# Designing a nanobody against an Anabaena peptidoglycan-binding protein

The target, a peptidoglycan-binding protein from Anabaena: MNKLWKYGAITGIMFTMLVLDVSSALSAPKPKYSRCKNSQEYCLRRGDRGRLVDDLIGGLICVGIDNVNSEKKDDPDYAVFTEKVENAVKEFQKTANIKPDGIARPATIKAIQYGC

The starting nanobody (both chains are numbered sequentially): QVQLVESGGGSVQAGGSLRLSCVASGDTPSIKNLGWFRQAPGKEREGVAALLVIFGTKYYADSVKGRFTVSLDNAKNTVYLQMNSLKPEDTALYYCAAKLKLNIKALEPEVYDYWGQGTQVTVSA

A model of the two together, with the target as the first chain:
Amino acid sequence: MNKLWKYGAITGIMFTMLVLDVSSALSAPKPKYSRCKNSQEYCLRRGDRGRLVDDLIGGLICVGIDNVNSEKKDDPDYAVFTEKVENAVKEFQKTANIKPDGIARPATIKAIQYGC
Amino acid sequence: QVQLVESGGGSVQAGGSLRLSCVASGDTPSIKNLGWFRQAPGKEREGVAALLVIFGTKYYADSVKGRFTVSLDNAKNTVYLQMNSLKPEDTALYYCAAKLKLNIKALEPEVYDYWGQGTQVTVSA
């Protein structure tokens, strides 16, 4: 159902962010994403930030982790992979029988999407 | 939409056993959470046992660990609660519940969307 959250969330989010946010928005932080070792794929981890981290947080909330909320859009921690996000990833990984290293690797992201 | 029908309740003396069944129908392939809940007179509904279908992870309330076992027969769309070493404190109306999106807070009744009508369990001293 939501198979597009890692690819297609761009369409919905971009429409919302483009026009109205310019008139009322805070400046968005520059995206930063960690890559997996020897790969072009992302392995999101502590310190990363941007839309992909926001998507990850939404997925974690969707599967029932409620202490991981990204702050409001005007918060400096908005869409940031904080310690709370790292702990939420570990909690989900334990539930899904994935090594709980707190790094949102492609396998972890896929498992979240499947649950949501 | 999902329909849930519980059965297997009844009266038993302390120390006895009962096995509850809950048959699911409708959109059963979409079910991600299945849970057993209970409500005694004058008390709030509480989680007893639950499972996450896709991961096989099982949850139990501390009060029932080691005595109750939840299991799923996918071929029959039936979730079971095996209740052993029953105590008078286990007397309650027992409900089956389902959720079509995963939620890891599997023993919290407020996260569930679909409920059965309940089956009474009475344990006499």

Every structure and binding outcome here is a computed prediction, with no experimental measurement behind it.

## 1. T57V and I104L

Do the nanobody mutations T57V and I104L together leave binding intact? No, they are predicted to impair it.

In the starting design, our first reference, T57 in CDR2 hydrogen-bonds to the backbone of target T95. I104 in CDR3 forms a backbone hydrogen bond with target V63 and rests against I65, E91 and T95. Valine lacks threonine's hydroxyl, and leucine branches differently from isoleucine. Either could matter, but the variant cannot be placed reliably on the target, and both mutations are dropped.

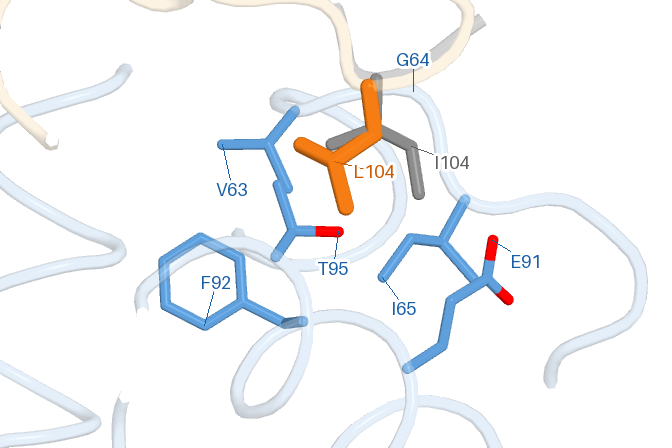
I104L near target V63, I65, E91 and T95, with the old side chain gray, the new one orange and target residues blue. Here and below, any dashes link polar atoms that lie close in one sampled model; the text counts only contacts that most of the models share.

## 2. K105L

Which binds more strongly, K105L or the reference? The reference is predicted to.

K105 in CDR3 forms a salt bridge with D66, on a target loop. Leucine has no charge to offer the aspartate, which probably explains the decline, though the variant's position is too uncertain to show it.

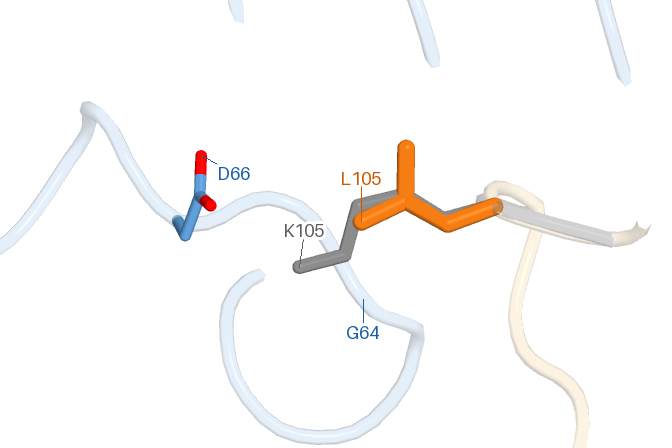
K105L laid onto the reference pose, beside target G64 and D66.

## 3. N103L

How does binding shift, if at all, with N103L? The prediction shifts downward.

N103 in CDR3 only grazes target V63 and G64, and the leucine variant has no dependable bound arrangement. Such light contact does not explain the loss; asparagine may help shape the loop.

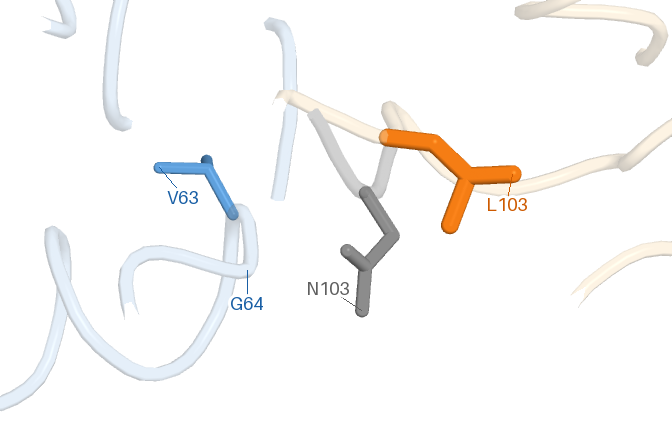
N103L beside target V63 and G64.

## 4. F55Y

Does F55Y reduce affinity? No, predicted affinity stays about the same.

F55 in CDR2 lies against the target's helical residues F92, T95 and A96. Tyrosine keeps those contacts and hydrogen-bonds to the backbone of target A111, while its own backbone bonds to target N97. Added hydrogen bonds need not pay, since polar groups must give up water to form them. The reference keeps F55.

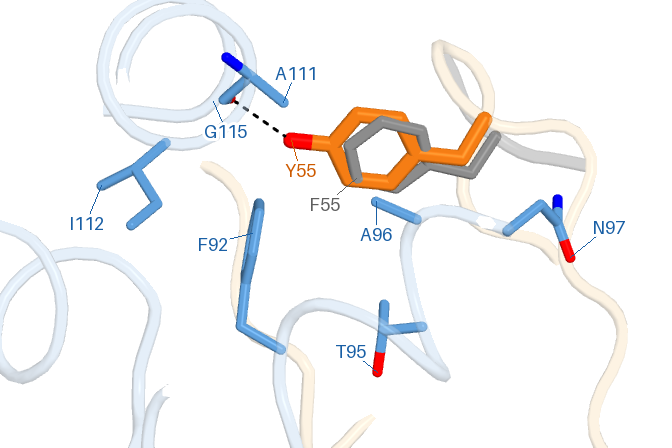
F55Y among target F92, T95, A96, N97 and A111.

## 5. L52Y and I104L

Does L52Y with I104L make a better, worse or equivalent binder? A worse one, by prediction.

L52 in CDR2 just brushes target T95, so a bulky tyrosine might crowd it. Leucine again replaces the isoleucine that meets target I65, E91 and T95. No trustworthy complex emerges. Both variants containing I104L fare worse, but neither isolates it.

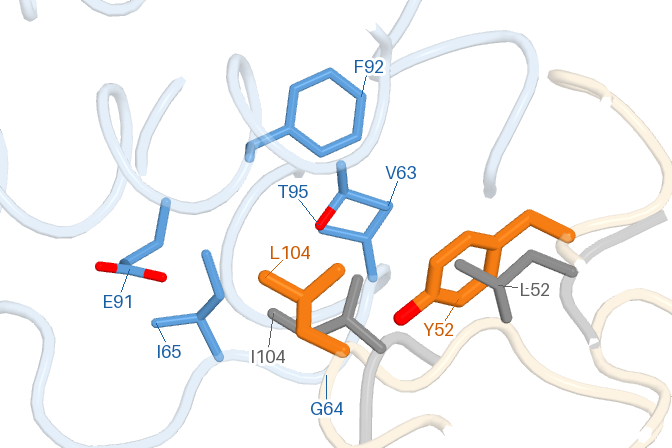
I104L and L52Y with target V63, I65, E91 and T95.

## 6. I54N

If we make I54N, do we lose affinity? No, we are predicted to gain it.

I54 in CDR2 sits against target Y114. Asparagine keeps that contact and adds a hydrogen bond to the same residue. Tyrosine offers both a ring and a hydroxyl, so a polar neighbor plausibly suits it better than a purely hydrocarbon one. This variant becomes the reference.

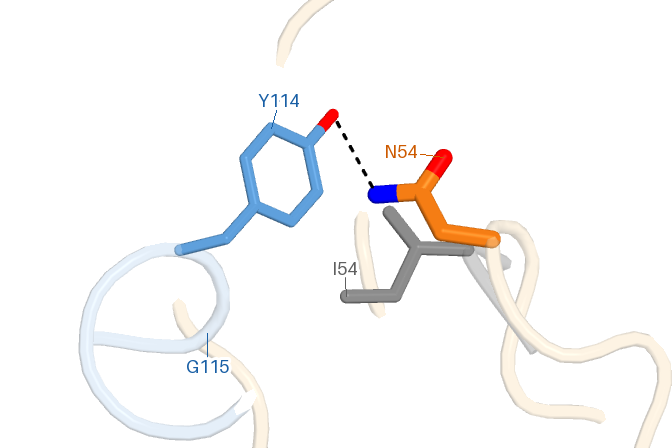
I54N beside target Y114 and G115.

## 7. K32Y and N54L

Does binding survive K32Y with N54L intact? No, it is modelled as weaker.

K32 in CDR1 and N54 both touch target Y114. Leucine cannot make asparagine's hydrogen bond, and tyrosine replaces a flexible lysine with a rigid ring. The variant's placement is uncertain, and the mutations' effects cannot be separated. K32 and N54 stay.

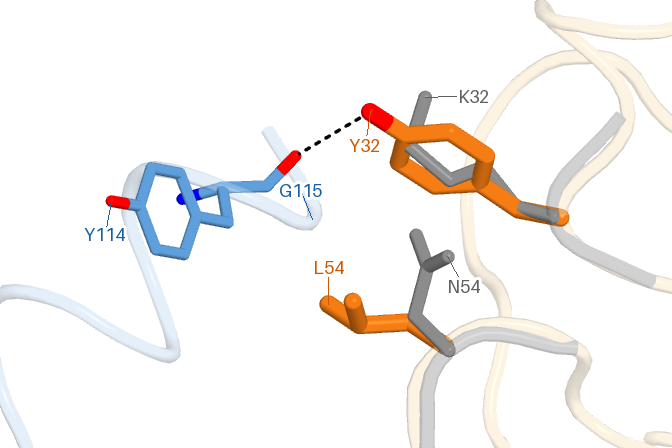
K32Y and N54L near target Y114 and G115.

## 8. V111I

Which holds the target more tightly, V111I or the reference? Neither; they look equivalent in the prediction.

Nanobody position 111, in CDR3, makes no consistent target contact as valine or isoleucine. A small, conservative change away from the interface appears tolerated, and the reference is unchanged.

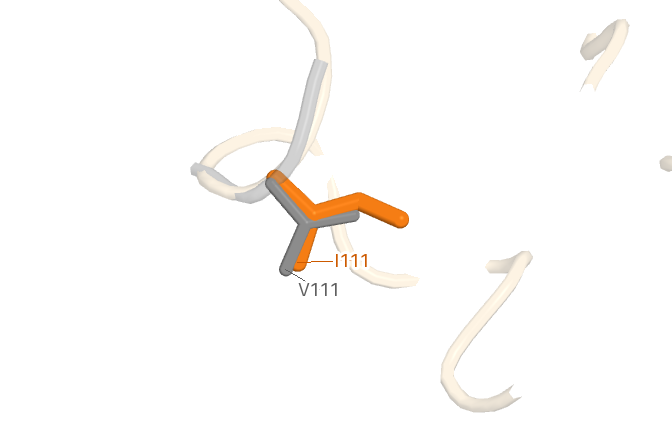
V111I, with no target residue close enough to draw.

## 9. F55W

Can you tell how binding shifts with F55W? It shifts sharply downward in the prediction.

In the current reference, F55 nestles against target F92, A96 and A111, with its backbone bonded to N97. The tryptophan variant finds no convincing fit. Its double ring is probably too large for this space, so F55 stays.

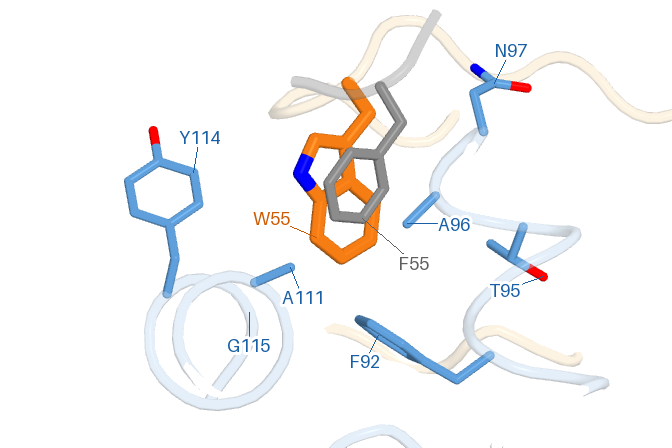
F55W among target F92, T95, A96, N97 and A111.

## 10. N103D

Does N103D lower affinity? Yes, predicted affinity falls.

Aspartate nearly matches asparagine in shape but carries a negative charge, and the variant cannot be positioned with confidence. N103's glancing contact with target V63 and G64 again offers no explanation. Since leucine also fares worse, the neutral amide itself may matter to CDR3.

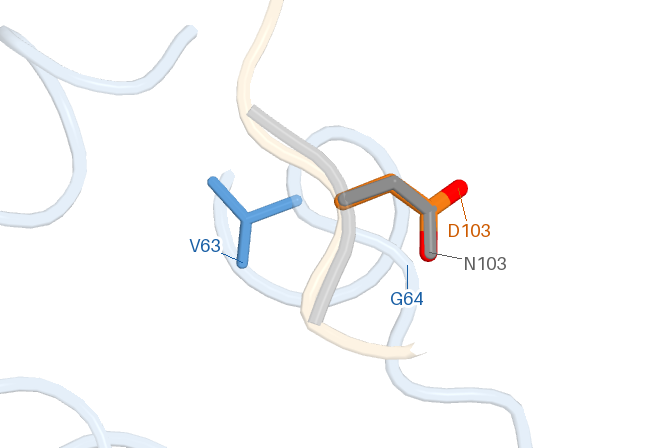
N103D beside target V63 and G64.

## 11. I104V and E108K

Is I104V with E108K better, worse or equivalent? It is computed to be a better binder.

Valine keeps the backbone hydrogen bond to target V63 and the contacts with I65 and T95, giving up the one with E91. Position 108, also in CDR3, has no lasting target contact before or after its charge reversal. The smaller side chain may fit more comfortably, or the charge may act indirectly; the contacts do not decide. Both mutations enter the reference.

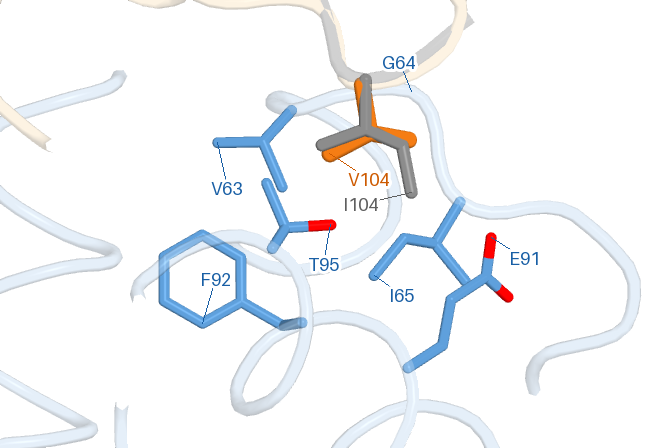
I104V among target V63, I65, E91 and T95.

## 12. L102K and N103Y

Do we lose affinity with L102K and N103Y? Yes, predicted affinity falls steeply.

L102 in CDR3 presses against target V63 and G115 and shares a backbone hydrogen bond with G115. Lysine brings a charge to this nonpolar contact, while tyrosine replaces the lightly touching N103 with a large ring. Either could disrupt binding, and no reliable arrangement is found. Neither is kept.

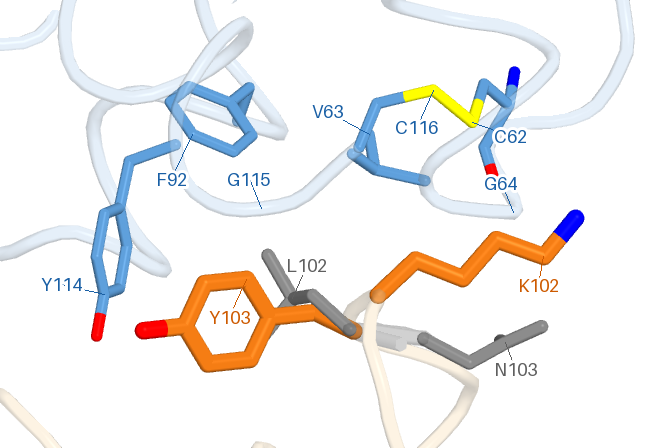
L102K and N103Y laid onto the reference pose, near target V63, G64 and G115.

## 13. V104A

Does V104A leave binding intact? No, it is predicted to impair it severely.

Alanine could still make the backbone bond to target V63, but its lone methyl group probably cannot fill the space valine occupies against I65 and T95. The variant has no well-defined position on the target. Smaller is not always better here, and V104 stays.

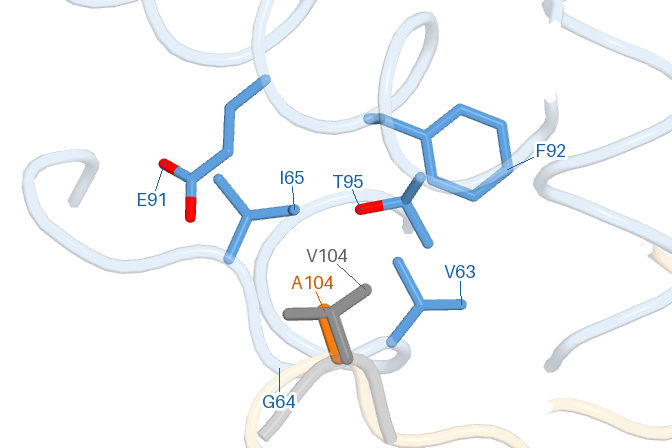
V104A among target V63, I65 and T95.

## 14. N54Q and V111I

Set N54Q with V111I against the reference: which binds more strongly? The variant appears far stronger in the prediction.

Glutamine carries the same amide as asparagine, one carbon farther out. It still lies against target Y114, but its hydrogen bond moves from Y114 to the backbone of target A111. Nanobody I111 makes no steady contact and changed little when tried alone earlier, so glutamine's reach is the likelier cause, though N54Q is not tested by itself. Both mutations join the reference.

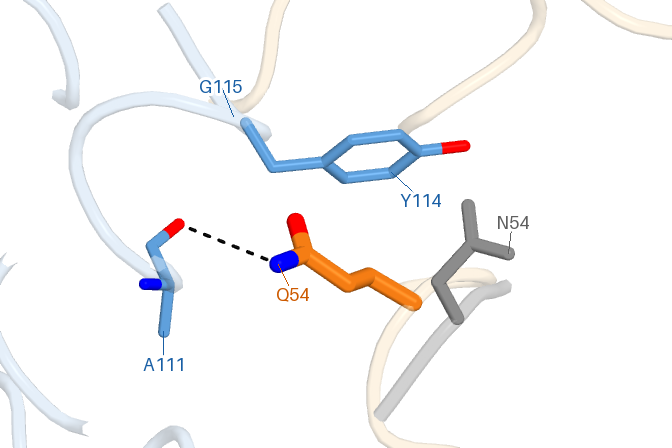
N54Q near target A111, Y114 and G115.

## 15. F55D and L102V

Which way, if any, does binding move with F55D and L102V? Far downward, the prediction says.

Aspartate puts a small, charged group where F55's ring meets target F92, T95, A96 and A111. Valine shortens the side chain that reaches target V63 and G115. Both plausibly weaken nonpolar packing, but the modelled complex is unreliable and neither can be singled out. Both are discarded.

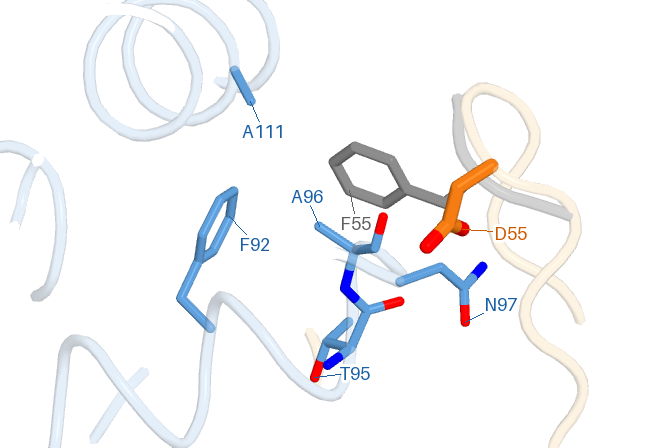
F55D laid onto the reference pose, among target F92, T95, A96, N97 and A111.

## 16. Q54I and T57K

Do Q54I and T57K reduce affinity? Yes, the predicted reduction is large.

Isoleucine still touches target Y114 but cannot hydrogen-bond to the A111 backbone. Lysine rests against target T95 without threonine's bond to its backbone. Nanobody V104 also loses contact with T95. Touching the same residues seems a poor substitute for these hydrogen bonds, though each mutation's share is unknown. The reference stands.

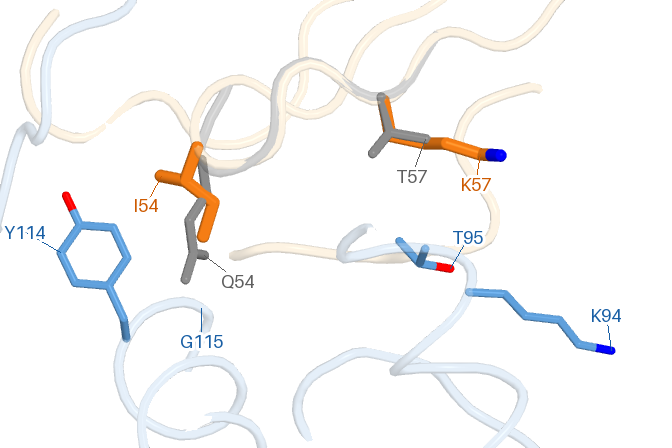
Q54I and T57K near target K94, T95 and Y114, with the old binder laid onto the new pose.

## 17. F55Y

On the current reference, is F55Y better, worse or equivalent? It is predicted to be far worse.

Tyrosine keeps the contact with target A96 and the backbone bond to N97, but loses F92, T95 and A111. Nanobody Q54 also loses its bond to target A111. In variant 4, where this mutation made little difference, position 54 was isoleucine and tyrosine itself bonded to A111. Tyrosine and glutamine may now compete for that spot, so a tolerated mutation can depend on its neighbors. F55 stays.

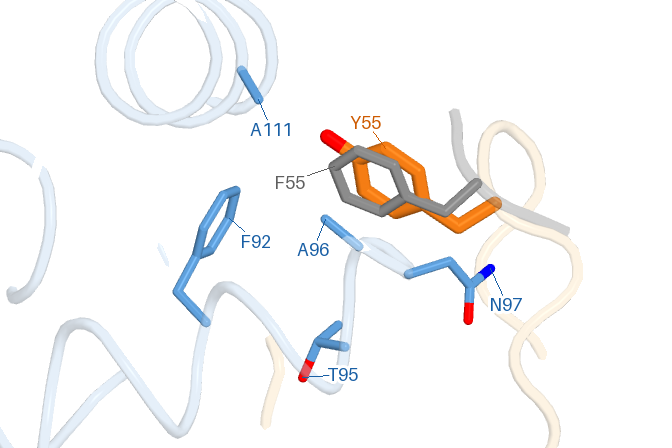
F55Y among target F92, T95, A96, N97 and A111.

## 18. F55P

If we make F55P, is affinity lost? Yes, computed affinity drops heavily.

Proline touches only target A96. It lacks both the aromatic ring and a backbone NH, and the bond to target N97 disappears, as does nanobody Q54's bond to target A111. F55 seems to support its neighbor as well as making contacts of its own, and it is retained.

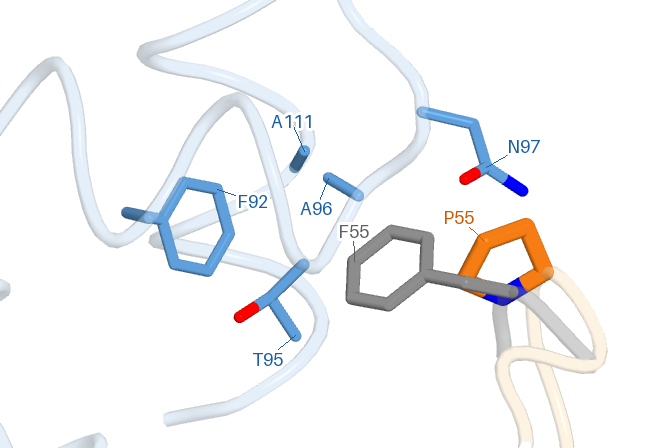
F55P among target F92, T95, A96, N97 and A111.

## What this target wants

The best design is variant 14, carrying I54Q, I104V, E108K and V111I relative to the start. It is predicted to bind far better than the starting nanobody, with a confidently modelled interface.

Its sequence: QVQLVESGGGSVQAGGSLRLSCVASGDTPSIKNLGWFRQAPGKEREGVAALLVQFGTKYYADSVKGRFTVSLDNAKNTVYLQMNSLKPEDTALYYCAAKLKLNVKALKPEIYDYWGQGTQVTVSA

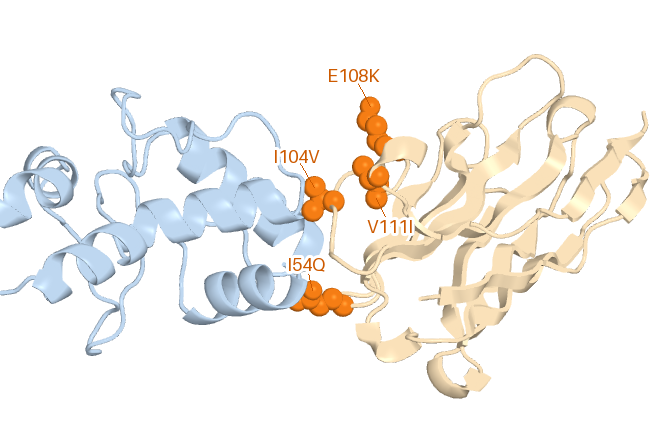
The final complex, with the target pale blue, the nanobody pale orange and side chains that differ from the start as orange spheres.

In CDR2, the predictions favor phenylalanine at 55 against target F92, T95, A96 and A111, flanked by hydrogen bonds to the target backbone: Q54 to A111 and T57 to T95. Q54 and CDR1's K32 both lie against target Y114.

In CDR3, they favor nonpolar L102 and V104, whose backbones bond to target G115 and V63 and whose side chains cover V63, G115, G64, I65 and T95. They also favor asparagine at 103 and a positive K105 facing target D66. K108 and I111 make no steady contact, and their own benefit is unproven.

The predictions argue against tryptophan or proline at 55, tyrosine there alongside Q54, alanine at 104, leucine or aspartate at 103, and leucine in place of K105. Replacing K32, L52, T57 or L102 also looks risky, though those changes come only in pairs.